Editing a minibinder against an Opitutae peptidase S24/S26 domain protein

Target sequence: MQRRVWQYLGLVSVLLVSAAARDEADSWIRGVYTGESPRPVLATEPEAWQQASRIADHTPGAFVLVGTGRSMQPLYASGTIMVLRQLPYGQLKRGQTVLYRNQQNKIVAHVLVAKARDGWRARGLNNGIHDMEPVQSDNLVGVVIAAYKPVTRAPSGTLATLRRPKPRTEN

Starting binder sequence: SLARRVKRAIREFERALAKGEGVDSVFDAEEIFNSDGDEEFVFAFMRLARLFKAGVVIKDKSMMREAIEGLKELLKEVE

The two are predicted to dock like this:
């Protein structure tokens, strides 16, 4: 009995350490810290819309948008259903994915890399360089608080093609 | 009918855009599934309604107009 208890406790300790180490490694994508950006949940499209809508309807200042473009691959592929929330600029953290409005008046979803004197440095994960524009209090739109990657439960080797919902944010 | 519901949404969203006020008009996914539309139509409608609400939250009238124009195109499929 005492051997079984010690053996069980040892196994639990190993599993906890392994899980923590794996989560830390998954926080870095292409040399960028993304630990404050939610990992996409795999769901069928109906489940993804239902879950995203529930969060947005019960969270003040929240809204839902579908991501477009490739700048946030591999974290957020095109078609990712994102739940965003308006948050004060002072609450921004390194590794969050934010929406901000650029000088061309287009909404961009990128990761906060570092805070500088003129605002936050942001970067798309699939981009080679940081954005030229800082994220500031007057151009911040929201922070990604949840994400869903639609998948199909396709029968043998066939994926259903769904009509795309209109419109999406420009990237 | 689906057409009547889409027309109602367009009217409500156009009114909200004109007044600059928020709209609490919400299409429950369960309520939409109990209509005559298929899943593809329901998700197109849901995405456009959510786009309009996003525009209200972030005060982006261009986004609100884009959602309305999308709903007008969607209406053509069920008229």
């Amino acid at each position: 009995m005492q051997r079984r208890v010690w053996q069980y406790l040892g196994l639990v300790s190993v599993l906890l350490v392994s899980a923590a180490a794996r989560d830390e490694a998954d926080s870095w994508i292409r040399g960028v810290y993304t630990g404050e950006s939610p990992r996409p949940v795999l769901a069928t499209e109906p489940e993804a819309w239902q879950q995203a809508s529930r969060i947005a309807d019960h969270t003040p200042g929240a809204f839902v948008l579908v991501g477009t473009g490739r700048s946030m691959q591999p974290l957020y592929a095109s078609g990712t259903i994102m739940v965003l929330r308006q948050l004060p600029y002072g609450q921004l953290k390194r590794g969050q994915t934010v929406l901000y409005r650029n000088q061309q008046n287009k909404i961009v979803a990128h990761v906060l890399v570092a805070k500088a004197r003129d605002g936050w440095r942001a970067r798309g994960l699939n981009n080679g360089i940081h954005d030229m524009e800082p994220v500031q209090s007057d151009n911040l739109v929201g922070v990604v608080i949840a994400a869903y990657k639609p998948v199909t439960r396709a029968p043998s080797g066939t994926l259903a093609t769904l009509r795309r919902p209109k419109p999406r944010t420009e990237n | 009918s689906l057409a009547r519901r889409v027309k109602r949404a367009i009217r409500e969203f156009e009114r909200a855009l004109a007044k600059g006020e928020g709209v609490d008009s919400v299409f429950d996914a369960e309520e939409i599934f109990n209509s005559d539309g298929d899943e593809e139509f329901v998700f197109a409608f849901m995405r456009l309604a959510r786009l309009f609400k996003a525009g209200v939250v972030i005060k982006d009238k261009s986004m609100m107009r884009e959602a309305i124009e999308g709903l007008k195109e969607l209406l053509k499929e069920v008229e």

The target is a peptidase S24/S26A/S26B/S26C domain-containing protein from Opitutae, and the binder has 79 residues. The site combines a helical face, from target E45 to D57, with strands carrying F63, V64, L65, V66, R101 and V141. The starting binder lays helix 3 across it, with F43 at the E45 end, R50 in the middle and I58 near F63 and V141.

Every structure here, and every verdict on whether binding rises, falls or holds, is computed rather than measured. Each round edits the incumbent, the best design so far, and is compared with it. Edits always name binder residues.

1. Q: Say we engineer F43→N into the binder. Gain, loss, or no real change in binding? A: A predicted gain. On helix 3, F43 rests against target E45 and P46, while asparagine keeps only the E45 contact. A small polar amide may suit this acidic edge of the site better than an aromatic ring does. The variant becomes the incumbent.

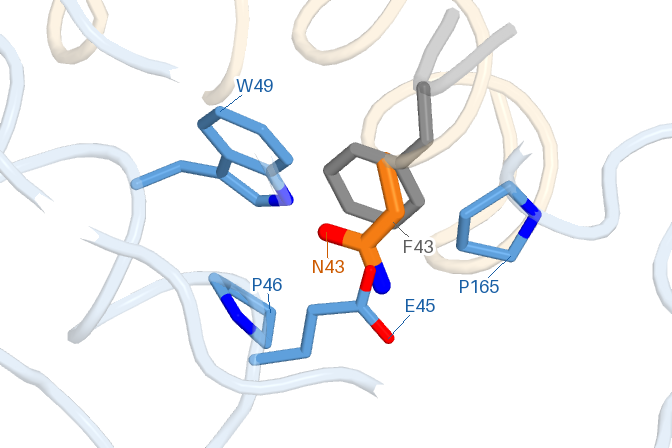
F43→N beside target E45, P46, W49 and P165, with the old side chain gray, the new one orange and target residues blue. The close-ups each come from a single predicted structure, whose polar contacts are dashed; the discussion ignores those that don't recur across predictions.

2. Q: Is F41→D a neutral change as far as binding goes? A: No, it is predicted to be strongly detrimental. Neither residue at this helix 3 position makes a lasting target contact. Yet the binder shifts, parting its F33 from target W49 and its R47 from target V66. The effect appears indirect, and the contacts at position 41 do not explain it. The incumbent stays.

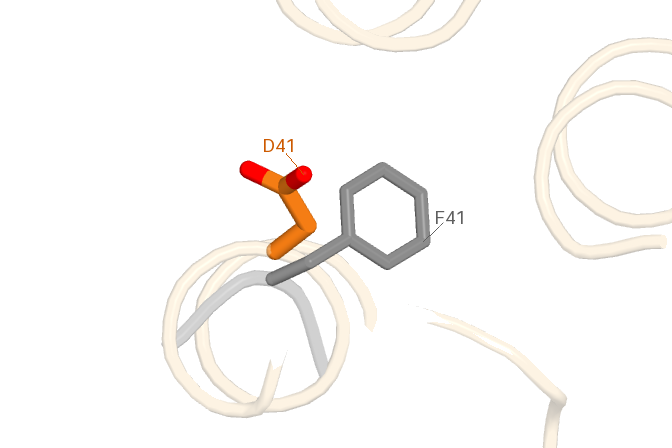
F41→D, with the old binder laid onto the new pose and no target residue near enough to draw.

3. Q: I would be grateful to learn whether the G37→D variant is expected to keep, gain or lose binding. A: Likely to lose a great deal. G37 lies in the loop before helix 3, without a regular target contact, and the variant cannot be placed reliably on the target. Glycine allows backbone angles that other residues resist, so this loop may depend on that freedom. The edit is dropped.

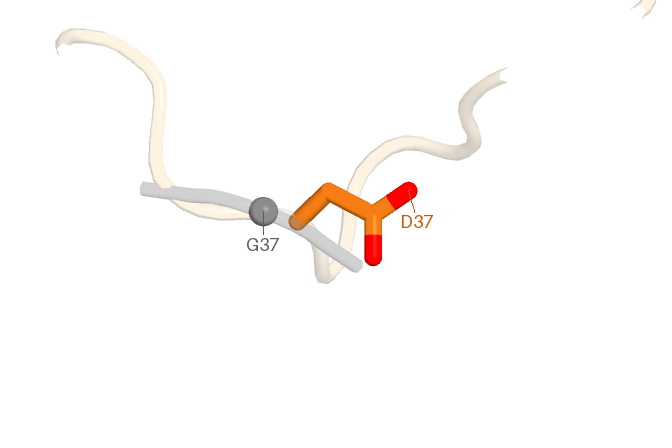
G37→D, with the variant laid onto the earlier pose and no target residue close enough to show.

4. Q: If E40→R/A44→R/L74→A/E77→Q were adopted, would it be worth keeping for binding purposes? A: No, predicted binding declines sharply. Positions 40 and 44 on helix 3, and 74 and 77 on helix 4, hold no stable target contact before or after. The binder nevertheless moves: its F33 leaves target P46 and W49, and its N43 leaves target E45. Added positive charge or a loosened core could be responsible, but no edit can be singled out. None is kept.

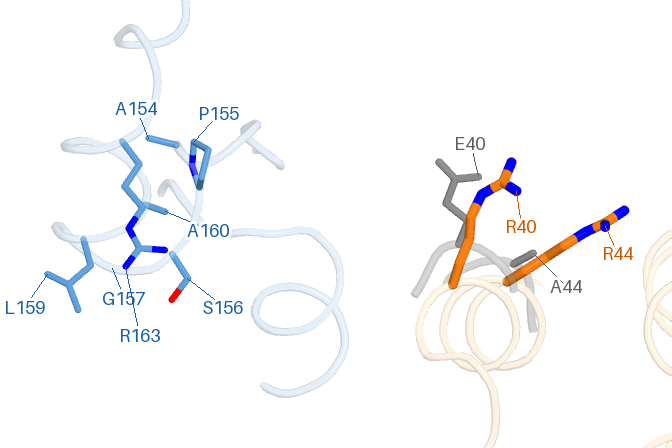
E40→R and A44→R, shown with target A154, P155, S156, G157, L159, A160 and R163.

5. Q: Statement: V26→S/F41→D/L51→A/V57→I would impair recognition of the target. True? A: Not true; recognition is predicted to improve. Loop position 26 and helix 3 position 41 make no lasting target contact in either form. Further along helix 3, L51 grazes target L65, and alanine grazes both V64 and L65. V57 meets target G61, F63 and Q86, with a backbone hydrogen bond to Q86, whereas isoleucine retains only F63. The binder also changes position. These contacts do not explain the gain, and no single edit earns the credit. F41→D, harmful alone, is accommodated in this company. All four edits enter the incumbent.

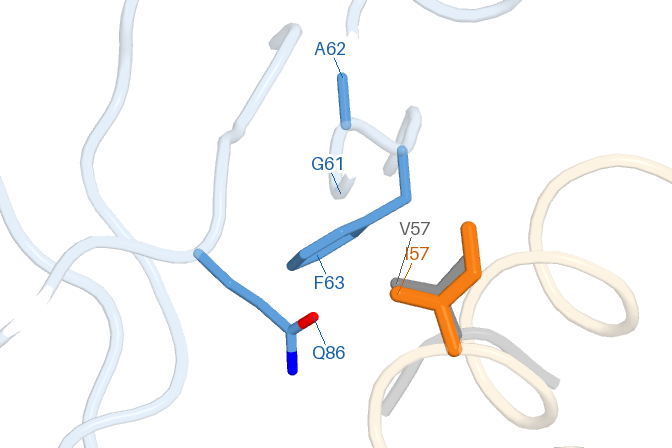
V57→I beside target G61, A62, F63 and Q86.

6. Q: Say we build I58→A into the binder. Gain, loss, or no real change? A: A large predicted loss. At the end of helix 3, I58 nestles against target F63 and V141, and with alanine no trustworthy arrangement of the complex emerges. A lone methyl group is probably too small to cover this hydrophobic patch. I58 stays.

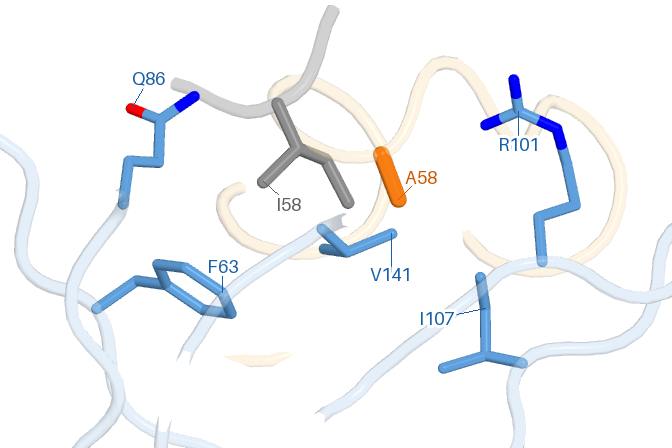
I58→A among target F63, Q86, R101, I107 and V141.

7. Q: Is A29→R/E30→D/F33→I/I57→V neutral for binding? A: No, it is predicted to be detrimental. On helix 2, A29 contacts target W49 and Q50, while arginine contacts P46 and W49. Position 30 stays marginal, brushing target Q50 and, as aspartate, R54 too. F33 covers target E45, P46 and W49, but isoleucine holds on to none of them. V57 regains its contact and backbone hydrogen bond with target Q86. Losing the F33 contacts is a plausible cause, though it is not tested alone. The incumbent stands.

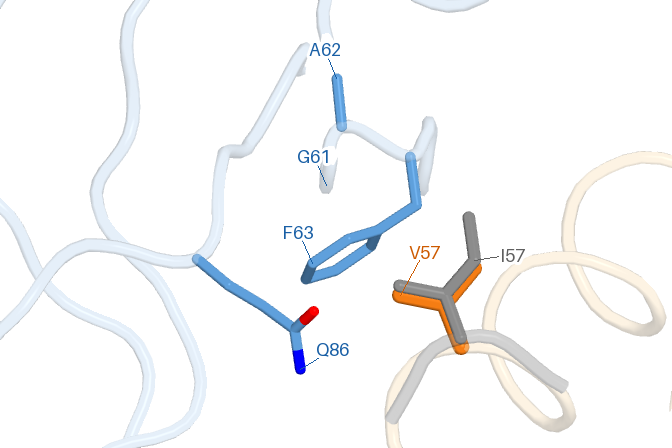
I57→V with target G61, A62, F63 and Q86.

8. Q: Could you tell me whether E30→K/F33→E/A51→F/I57→L is expected to keep, gain or lose binding? A: Likely to lose binding. K30 gives up the faint contact with target Q50, and E33 gives up those of the phenylalanine ring. F51 settles against target L65, while L57 adds G61 and Q86 to F63, with the Q86 backbone hydrogen bond. In the shifted complex, binder R47 forms a salt bridge with target E45, but binder A29 leaves W49 and Q50, and N43 leaves E45. The gains along helix 3 apparently fail to offset the release of helix 2. The set is discarded.

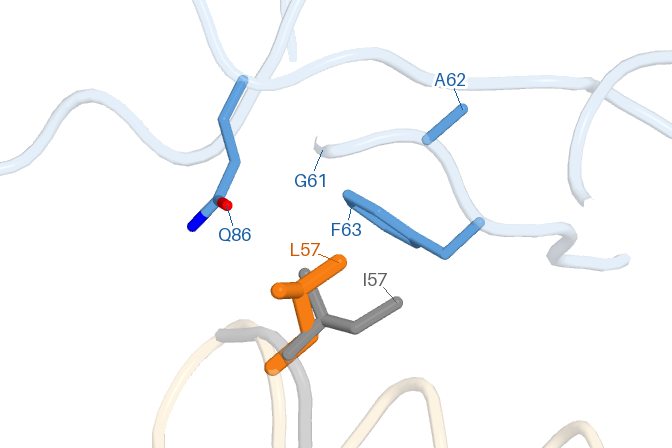
I57→L next to target G61, A62, F63 and Q86.

9. Q: If E39→Q were adopted, would it be worth keeping? A: Not especially; predicted binding barely changes. Early in helix 3, E39 sits near the similarly charged target E45. Glutamine removes that pairing and only skims E45 and P46. The repulsion is presumably mild, perhaps because water screens it. E39 remains.

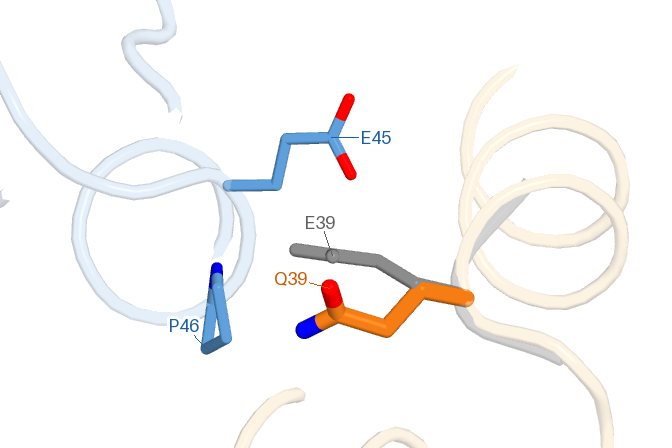
E39→Q near target E45 and P46, with the old binder laid onto the new pose.

10. Q: Statement: R50→D would impair recognition of the target. True? A: True, recognition is predicted to be severely impaired. From the middle of helix 3, R50 lies along target W49, S53 and V64, hydrogen bonds to S53 and forms a salt bridge with D57. The aspartate variant has no dependable modelled placement. Its side chain is probably too short to span this surface, and it would bring negative charge toward D57. R50 is retained.

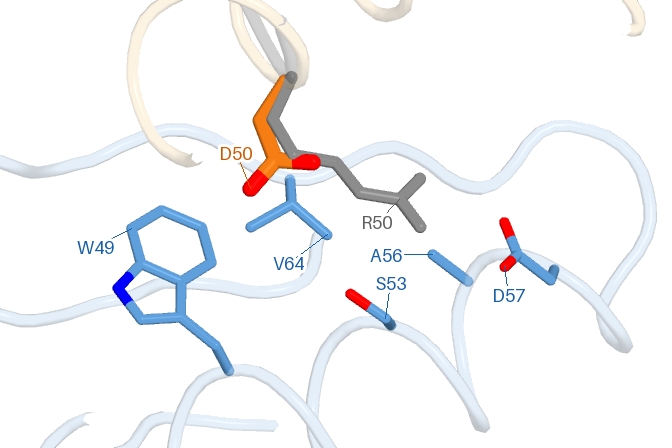
R50→D, with the variant laid onto the earlier pose, beside target W49, S53, A56, D57 and V64.

11. Q: Say we introduce E30→P. Gain, loss, or no real change in binding? A: A predicted loss. Glutamate and proline both just brush target Q50, so the contacts offer no explanation. Proline lacks the backbone NH used in helical hydrogen bonds and may disturb helix 2, which presents A29 and F33 to the target. The edit is dropped.

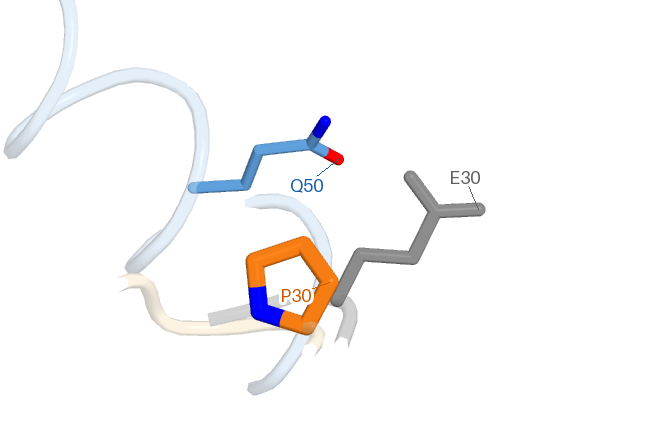
E30→P beside target Q50.

12. Q: Is I58→V a neutral change as far as binding goes? A: No, it is predicted to be highly detrimental. Valine still meets target F63 and V141 and even adds a backbone hydrogen bond to R101, but the binder is displaced. Removing one carbon may alter how this end of helix 3 seats, although the contacts alone do not account for so large a loss. I58 stays.

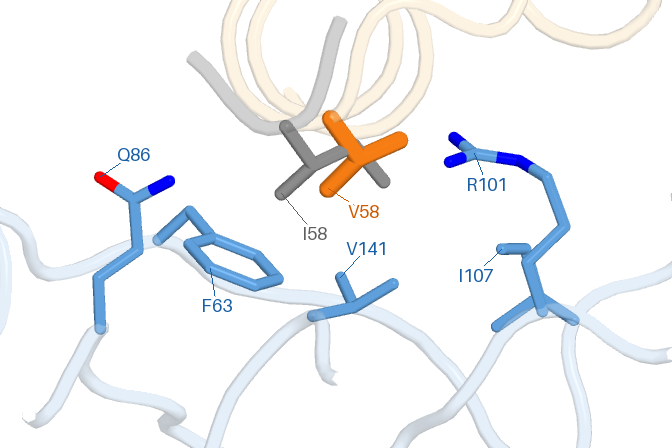
I58→V among target F63, Q86, R101, I107 and V141.

13. Q: I would like to know whether M63→K is expected to keep, gain or lose binding. A: Likely to lose heavily. Both side chains reach from helix 4 to target L65, but the binder moves. Its I58 gains contact with target I107 and a backbone hydrogen bond to R101, while its A29 leaves target W49 and Q50 and its F33 leaves P46. A charged tip probably suits leucine's greasy surface less well than methionine does. The incumbent is unchanged.

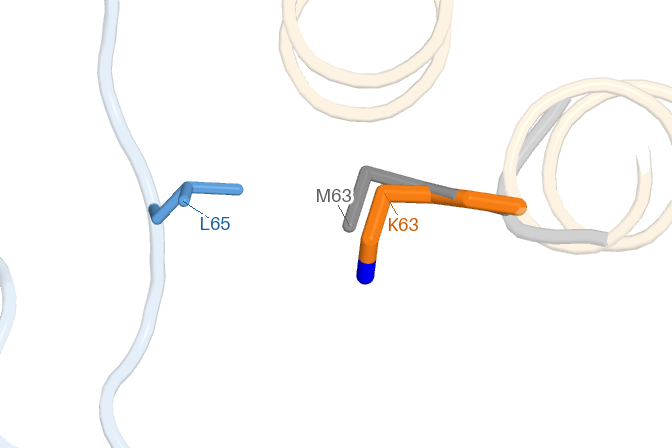
M63→K beside target L65, with the old binder laid onto the new pose.

14. Q: If A54→L were adopted, would it be worth keeping for binding purposes? A: No, computed binding falls steeply. A54, on helix 3, fits against target F63 and L65, and the leucine variant finds no convincing docked position. The helix seems to run so close to the strand that a larger side chain pushes them apart. A54 is kept.

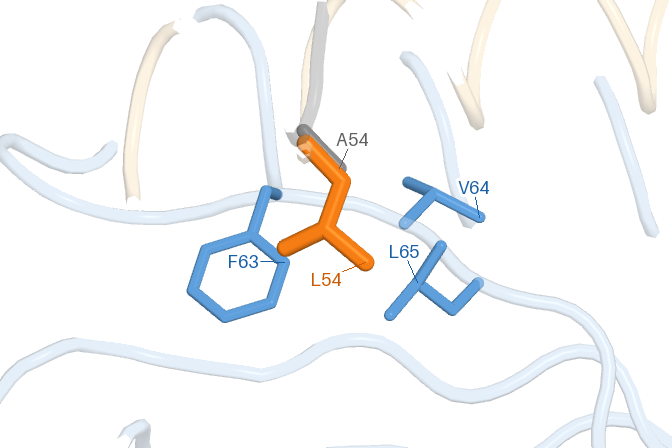
A54→L, with the variant laid onto the earlier pose, against target F63, V64 and L65.

15. Q: Statement: E30→A/F33→N/R50→W/I58→T would impair recognition. True? A: Not true; predicted recognition stays about steady. A30 lets go of target Q50. N33 gives up target E45 and W49 but stays against P46, hydrogen bonding to its backbone. W50 loses the salt bridge, yet keeps target W49, V64 and the S53 hydrogen bond, and extends to A56 and F63. T58 still meets target F63 and V141. Elsewhere, binder K53 takes over the salt bridge to target D57, and binder N43 gains a side-by-side contact with W49 as A29 loses one. These exchanges may balance out, so no edit is shown to be harmless alone. The incumbent stays.

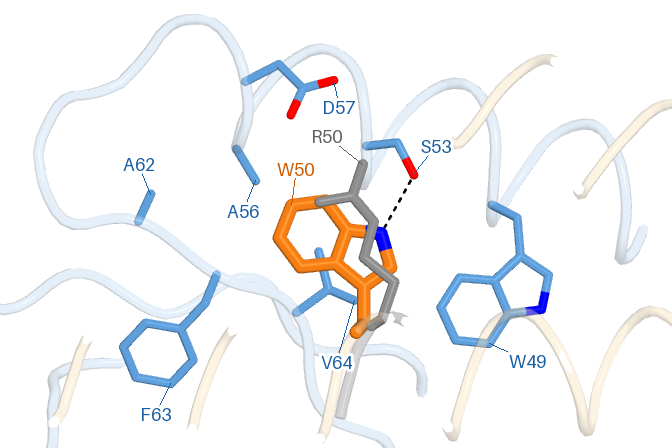
R50→W with target W49, S53, A56, D57, A62, F63 and V64.

16. Q: Say we engineer in R47→I. Gain, loss, or no real change? A: No real change is predicted. Both residues lean from helix 3 onto target W49 and V66. This suggests that arginine contributes here through its hydrocarbon stem more than its charge. R47 remains.

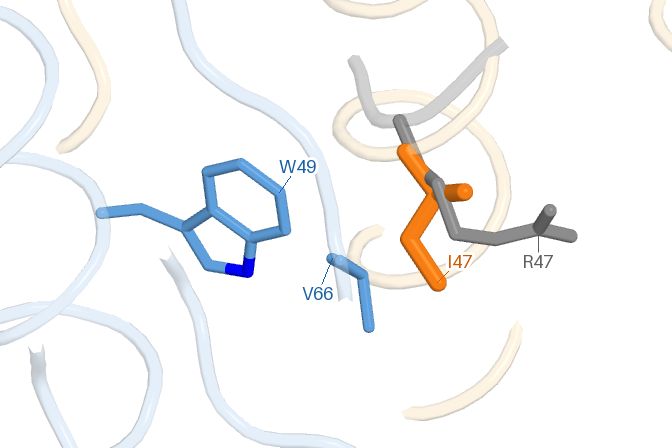
R47→I against target W49 and V66.

The best design overall comes from round 5 and carries V26→S/F41→D/F43→N/L51→A/V57→I. It is predicted to bind far better than the starting binder, with a confidently modelled interface.

Final binder sequence: SLARRVKRAIREFERALAKGEGVDSSFDAEEIFNSDGDEEDVNAFMRLARAFKAGVIIKDKSMMREAIEGLKELLKEVE

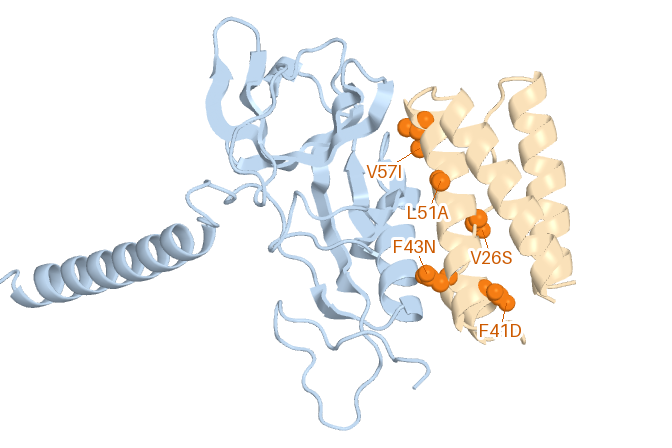
The whole final complex, with the target pale blue, the binder pale orange and side chains that differ from the start as orange spheres.

The predictions favor a binder that surrounds target W49, using A29 and F33 from helix 2 and M46, R47 and R50 from helix 3. Position 47 accepts arginine or isoleucine. At position 43, asparagine is preferred to phenylalanine, and in the final model it touches target E45 and hydrogen bonds to W49. Position 50 appears to need a large side chain that can hydrogen bond to target S53: arginine, or tryptophan alongside other edits. Salt bridges from binder R50 to target D57 and binder D60 to target R101 complete the polar contacts.

Along the strands, the models favor closely fitted nonpolar residues: small A54 against target F63 and L65, I57 against F63, I58 against F63 and V141, and M63 against L65.

They disfavor aspartate at binder position 50, leucine at 54, lysine at 63, proline at 30 and aspartate in place of G37. Shrinking I58 or replacing F33 looks risky, with both tolerated only in a combination that forms new contacts. Even positions that make no lasting contact with the target deserve care, since editing them can move the whole predicted interface.